The target is a putative bacterial pterin-4-alpha-carbinolamine dehydratase. The site addressed here combines several loops with exposed helical surfaces, and the binder is a 122-residue nanobody.

Target sequence: MSTTAEQLSQKKCAPCEGGVPPLSAQEARDLVAQVEGWVISDDGKRIRREWTAKHFKAAMEFLNRVAELAEEDGHHPDLHLSGYRHVTIELTTHAIGGLSENDFILAAKINRLPIAIRG

Starting nanobody: QVQLQESGGGLVQPGGSLRLSCAASGFTISDYKMSWVRQAPGEGREWVSSILAIGGTPYYDDSVKGRFTIARDNVKNTLYLLMDSLKSDDTAVYYCTTLLPGAGPDDAEAVWGQGTQVTVSS

Residues are numbered sequentially along each chain, without an antibody numbering scheme. The nanobody's CDR2 loop lies against the target's helices, among acidic E27, D30 and E101 and nonpolar L31 and I105, while CDR1 reaches target P22, L23 and E27. The framework and CDR3 cover the target loop from G19 to P21, and CDR3 also meets target G74, H76 and I96.

All structures, and all judgments of stronger, weaker or unchanged binding, are computed rather than measured. Each candidate is made from the best design so far, called the parent.

## Candidate 1: S50H and Y59H

Do S50H and Y59H, both in CDR2, leave the target bound more firmly than the starting design does?

Result: No, far less firmly, according to the prediction. In the parent, Y59 rests against target Q26, E27 and D30 and hydrogen-bonds to D30, while S50 only grazes E27. The candidate cannot be placed reliably on the target. Histidine may be too short to replace tyrosine or too bulky to replace serine, but the effects cannot be separated.

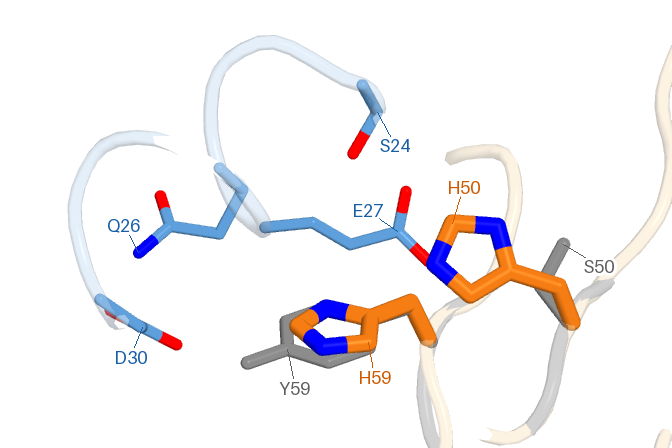
Y59H and S50H overlaid on the parent's pose, with old side chains gray, new ones orange, and target S24, Q26, E27 and D30 blue. These views use one predicted model apiece and draw its polar contacts as dashes; the description keeps to bonds found in a majority of the models.

## Candidate 2: I54Y

Is binding increased, decreased or unchanged by I54Y in CDR2?

Result: Predicted binding is greatly decreased. The parent's I54 lies against target E101 and I105, and its backbone hydrogen-bonds to E101. No dependable arrangement emerges with tyrosine, whose large ring may not fit beside this helix.

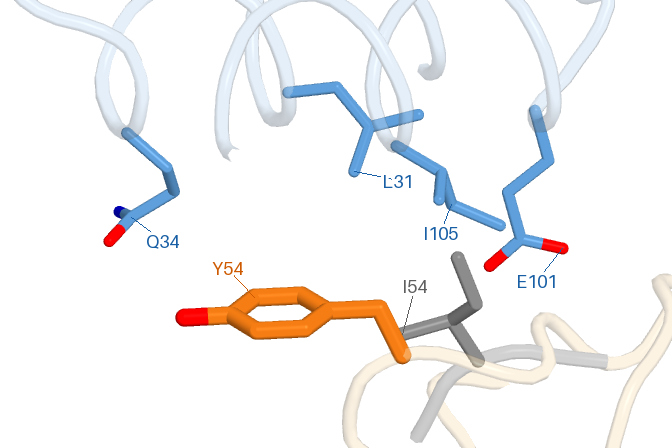
I54Y with target L31, Q34, E101 and I105.

## Candidate 3: K33M and L52R

Is a candidate with K33M in CDR1 and L52R in CDR2 worse at binding than the parent?

Result: Yes, it is computed to be much worse. Binder K33 forms a salt bridge with target E27, hydrogen-bonds to the P22 backbone and touches L23. Binder L52 sits against target L31 and E101. The new contacts are uncertain, but methionine cannot keep the salt bridge, and arginine brings charge to a partly nonpolar patch. Either could be responsible.

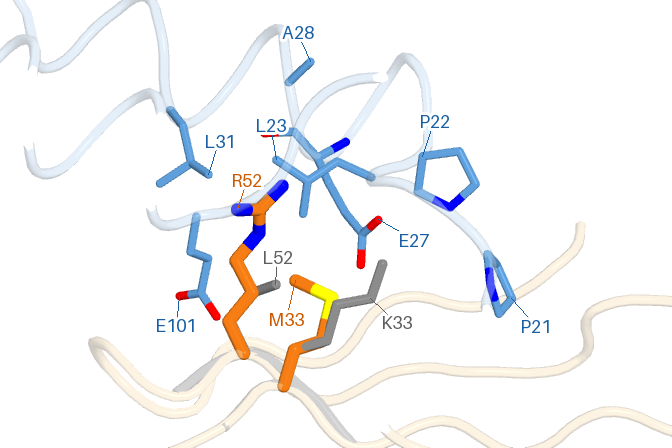
K33M and L52R overlaid on the parent's pose, near target P22, L23, E27, L31 and E101.

## Candidate 4: A53N and Y59K

Are the CDR2 replacements A53N and Y59K likely to harm binding?

Result: Yes, severe harm is predicted, with no trustworthy placement on the target. Binder A53 hydrogen-bonds to target E101 through its backbone, which asparagine could in principle also do. Lysine might seem suited to target E27 and D30, but it lacks the flat ring that Y59 lays across them. That loss is a plausible cause, though A53N may contribute.

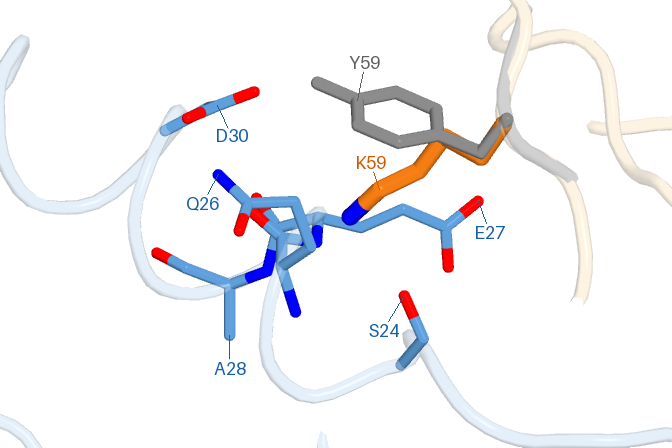
Y59K overlaid on the parent's pose, near target Q26, E27 and D30.

## Candidate 5: I54R

Is I54R in CDR2 expected to increase affinity?

Result: No; a large decrease is expected. Arginine could in principle pair with target E101, yet no convincing bound structure appears. Together with I54Y, this suggests that the space beside target E101 and I105 suits a compact nonpolar side chain.

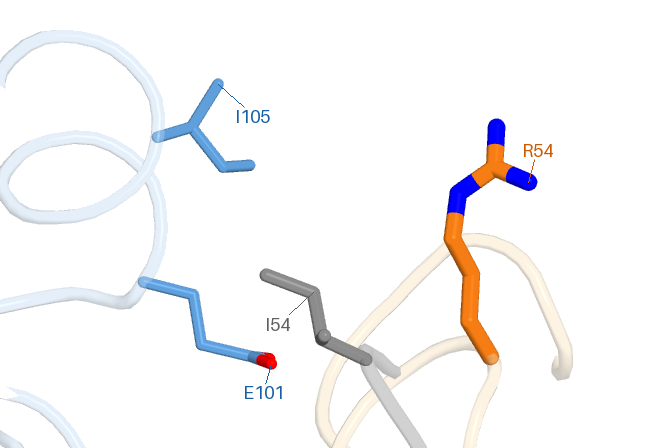
I54R overlaid on the parent's pose, beside target E101 and I105.

## Candidate 6: T57K

How does a candidate with T57K in CDR2 compare with the parent in affinity?

Result: It outperforms the parent in predicted affinity. Binder T57 has no consistent contact, whereas the longer, positive lysine forms a salt bridge with target D30. Binder W47 also gains contact with target S24, and binder L52 with target E27. The benefit probably comes from adding a charge pair without sacrificing an existing interaction. T57K is carried forward.

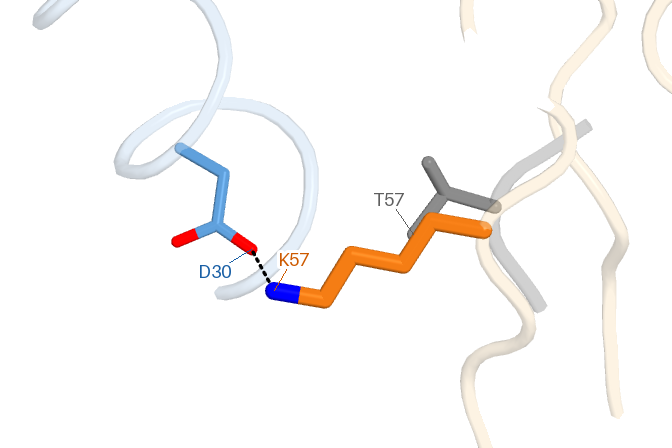
T57K with target D30.

## Candidate 7: K33R and A103R

Do K33R in CDR1 and A103R in CDR3 give a firmer hold on the target than the new parent has?

Result: Yes, the modelled hold is firmer. Binder R33 keeps lysine's contacts with target P22, L23 and E27 and adds a hydrogen bond to the P21 backbone, as arginine's broad tip offers several donors. Binder position 103 has no lasting contact before or after. The contacts point to K33R, but neither replacement is tested alone. Both are carried forward.

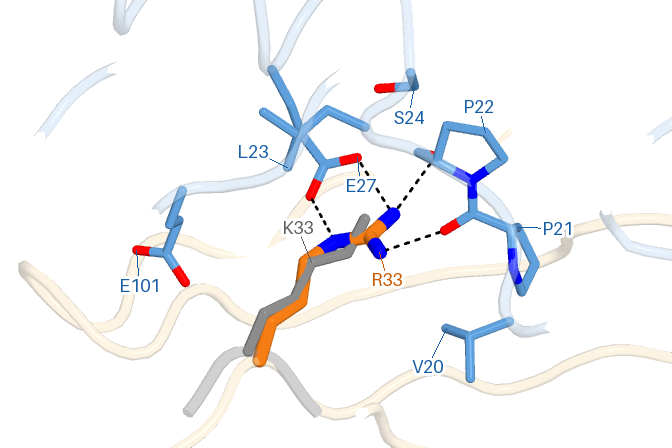
K33R with target P21, P22, L23 and E27.

## Candidate 8: I54L and T97G

Do I54L in CDR2 and T97G in CDR3 increase binding, decrease it or leave it unchanged?

Result: Computed binding is decreased. Binder L54 keeps the backbone hydrogen bond to target E101, but rests against E101 instead of I105. Binder T97 lies against target V20, which glycine hardly reaches, although binder W112 gains contact there. Lost nonpolar contact at either position could explain the decline.

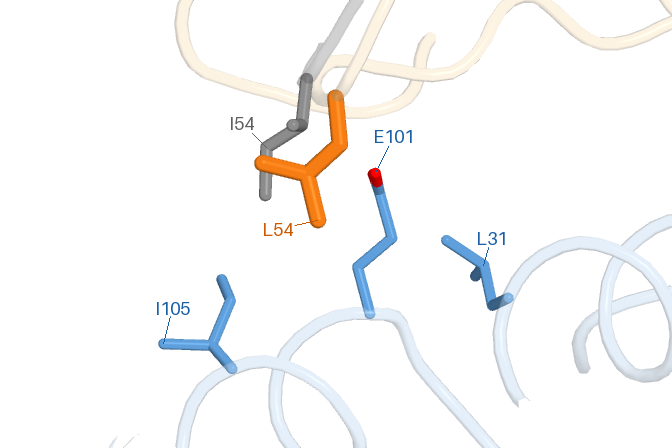
I54L with target L31, E101 and I105.

## Candidate 9: D106I

Does D106I in CDR3 make a worse binder than the parent?

Result: Yes, it is predicted to be worse. Binder D106 forms a backbone-to-backbone hydrogen bond with target G74 and sits against H76, bonding to both its backbone and side chain. Isoleucine merely leans on G74, and the nanobody shifts on the target. This loop appears to need a polar partner.

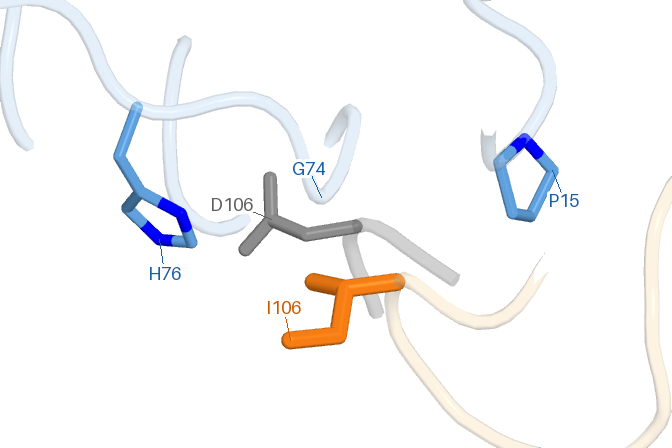
D106I near target P15, G74 and H76, with the parent overlaid on the candidate's pose.

## Candidate 10: A108E

Is A108E in CDR3 likely to be harmful to binding?

Result: No, it is predicted to be neutral. Alanine just brushes target A95, while glutamate skims H75, T93, A95 and N102. Binder P105 also gains contact with target H76. These additions seem too light to matter, and the parent stays.

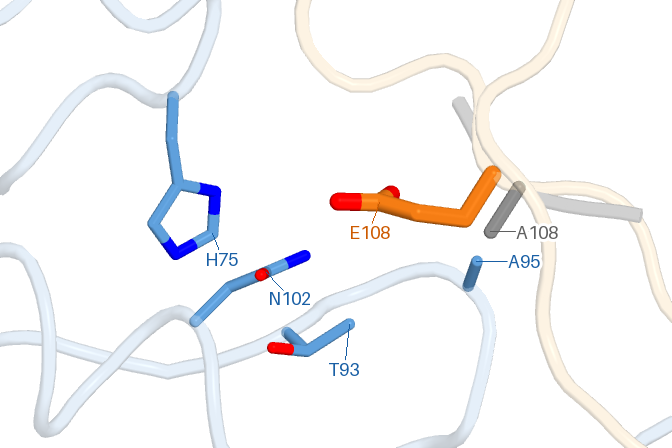
A108E with target H75, T93, A95 and N102.

## Candidate 11: E109K

Should we expect E109K in CDR3 to increase affinity?

Result: No; little change is expected. Neither side chain holds a contact with the target, so the reversed charge presumably has no partner. Binder W112 loses contact with target G19 at no evident cost. The replacement is not kept.

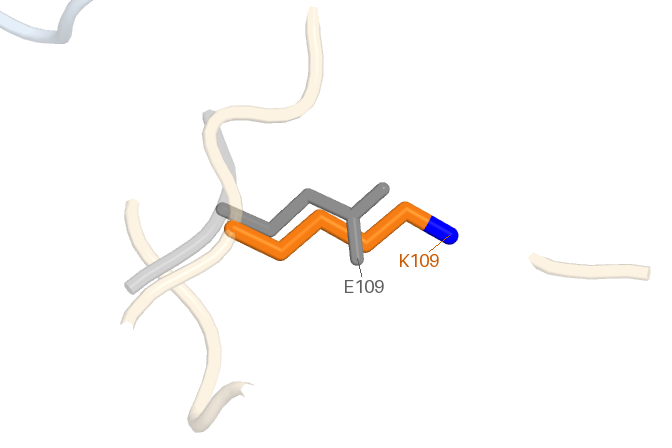
E109K, with no target residue close enough to be drawn.

## Candidate 12: D107G and A110L

With D107G and A110L in CDR3, how does affinity compare with the parent's?

Result: Predicted affinity falls far short. Binder D107 has no regular target contact, while A110 fits against target G19. The candidate's placement is unresolved. Leucine may crowd the target loop, or glycine may make CDR3 too flexible, and this pairing cannot tell us which.

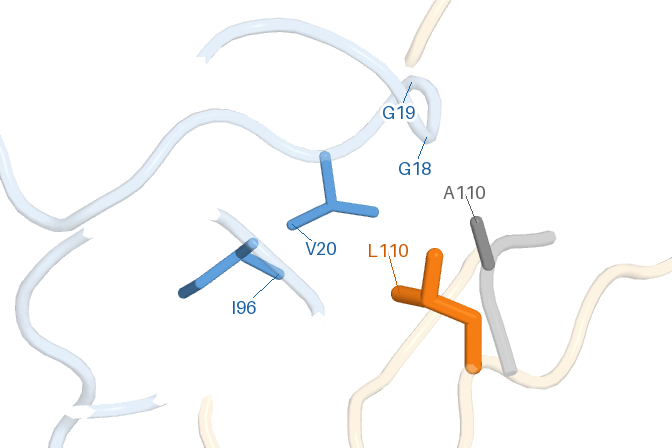
A110L with target G18, G19, V20 and I96.

## Candidate 13: S50R

Does S50R in CDR2 leave the target more firmly bound?

Result: No, modelled binding is far weaker. Serine only grazes target E27, and although arginine might seem able to form a salt bridge there, no reliable complex emerges. Limited room would account for this and would also fit the earlier candidate containing S50H.

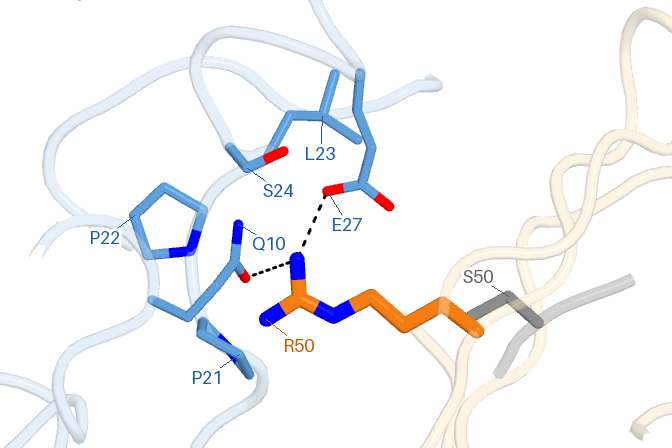
S50R with target P21, P22, L23, S24 and E27.

## Candidate 14: T97Y

Is binding raised, lowered or unchanged by T97Y in CDR3?

Result: Predicted binding is sharply lowered. Tyrosine still touches target V20, as threonine does, but the nanobody shifts and its framework residue V37 loses contact with target P21. The larger ring probably pushes the neighboring surfaces out of register.

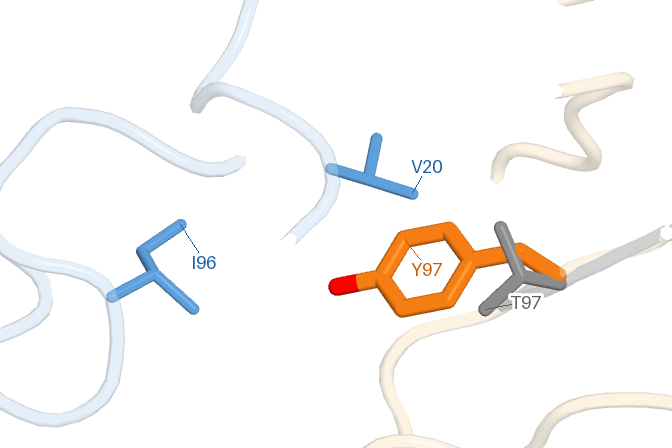
T97Y near target V20 and I96, with the parent overlaid on the candidate's pose.

## Candidate 15: A53R and G55T

Is a candidate with A53R and G55T in CDR2 worse at binding than the parent?

Result: No, the two are computed to be comparable. Binder R53 retains alanine's backbone hydrogen bond to target E101 without adding a salt bridge, and position 55 makes no persistent contact either way. Neither replacement is kept.

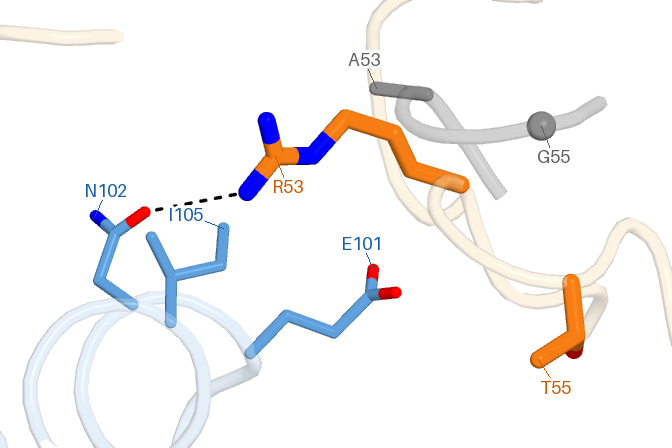
A53R and G55T with target E101, N102 and I105.

## What the target wants

The best design is candidate 7, carrying K33R, T57K and A103R. It is predicted to bind far better than the start, with moderate confidence in the modelled interface.

Final nanobody: QVQLQESGGGLVQPGGSLRLSCAASGFTISDYRMSWVRQAPGEGREWVSSILAIGGKPYYDDSVKGRFTIARDNVKNTLYLLMDSLKSDDTAVYYCTTLLPGRGPDDAEAVWGQGTQVTVSS

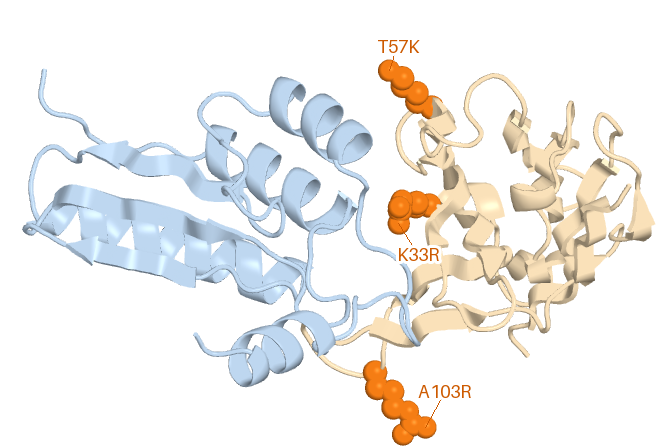
The final complex, with the target pale blue, the binder pale orange and side chains that differ from the start as orange spheres.

The predictions favor positive side chains where they can reach the target's acidic helix: binder R33 pairs with target E27 while bonding to the P21 and P22 backbone, and binder K57 pairs with target D30. They also favor keeping binder D106 as a hydrogen-bonding partner for target G74 and H76.

Around these polar contacts, the favored design keeps aromatic Y59 over target Q26, E27 and D30, and aliphatic L52 and I54 against target L31 and I105. Binder T97 and A110 fit against target V20 and G19, apparently best at their modest sizes. Binder V37, W47, L99 and W112 also cover that loop, though they are never varied, and positions 52, 59 and 110 are changed only alongside others.

The predictions argue against arginine at binder position 50 or 54, tyrosine at 54 or 97, and a nonpolar residue at 106, while the replacements tried at 55, 108 and 109 show no benefit. A nearby acidic residue does not by itself justify a positive charge, which seems to help only where it has room and preserves the contacts already there.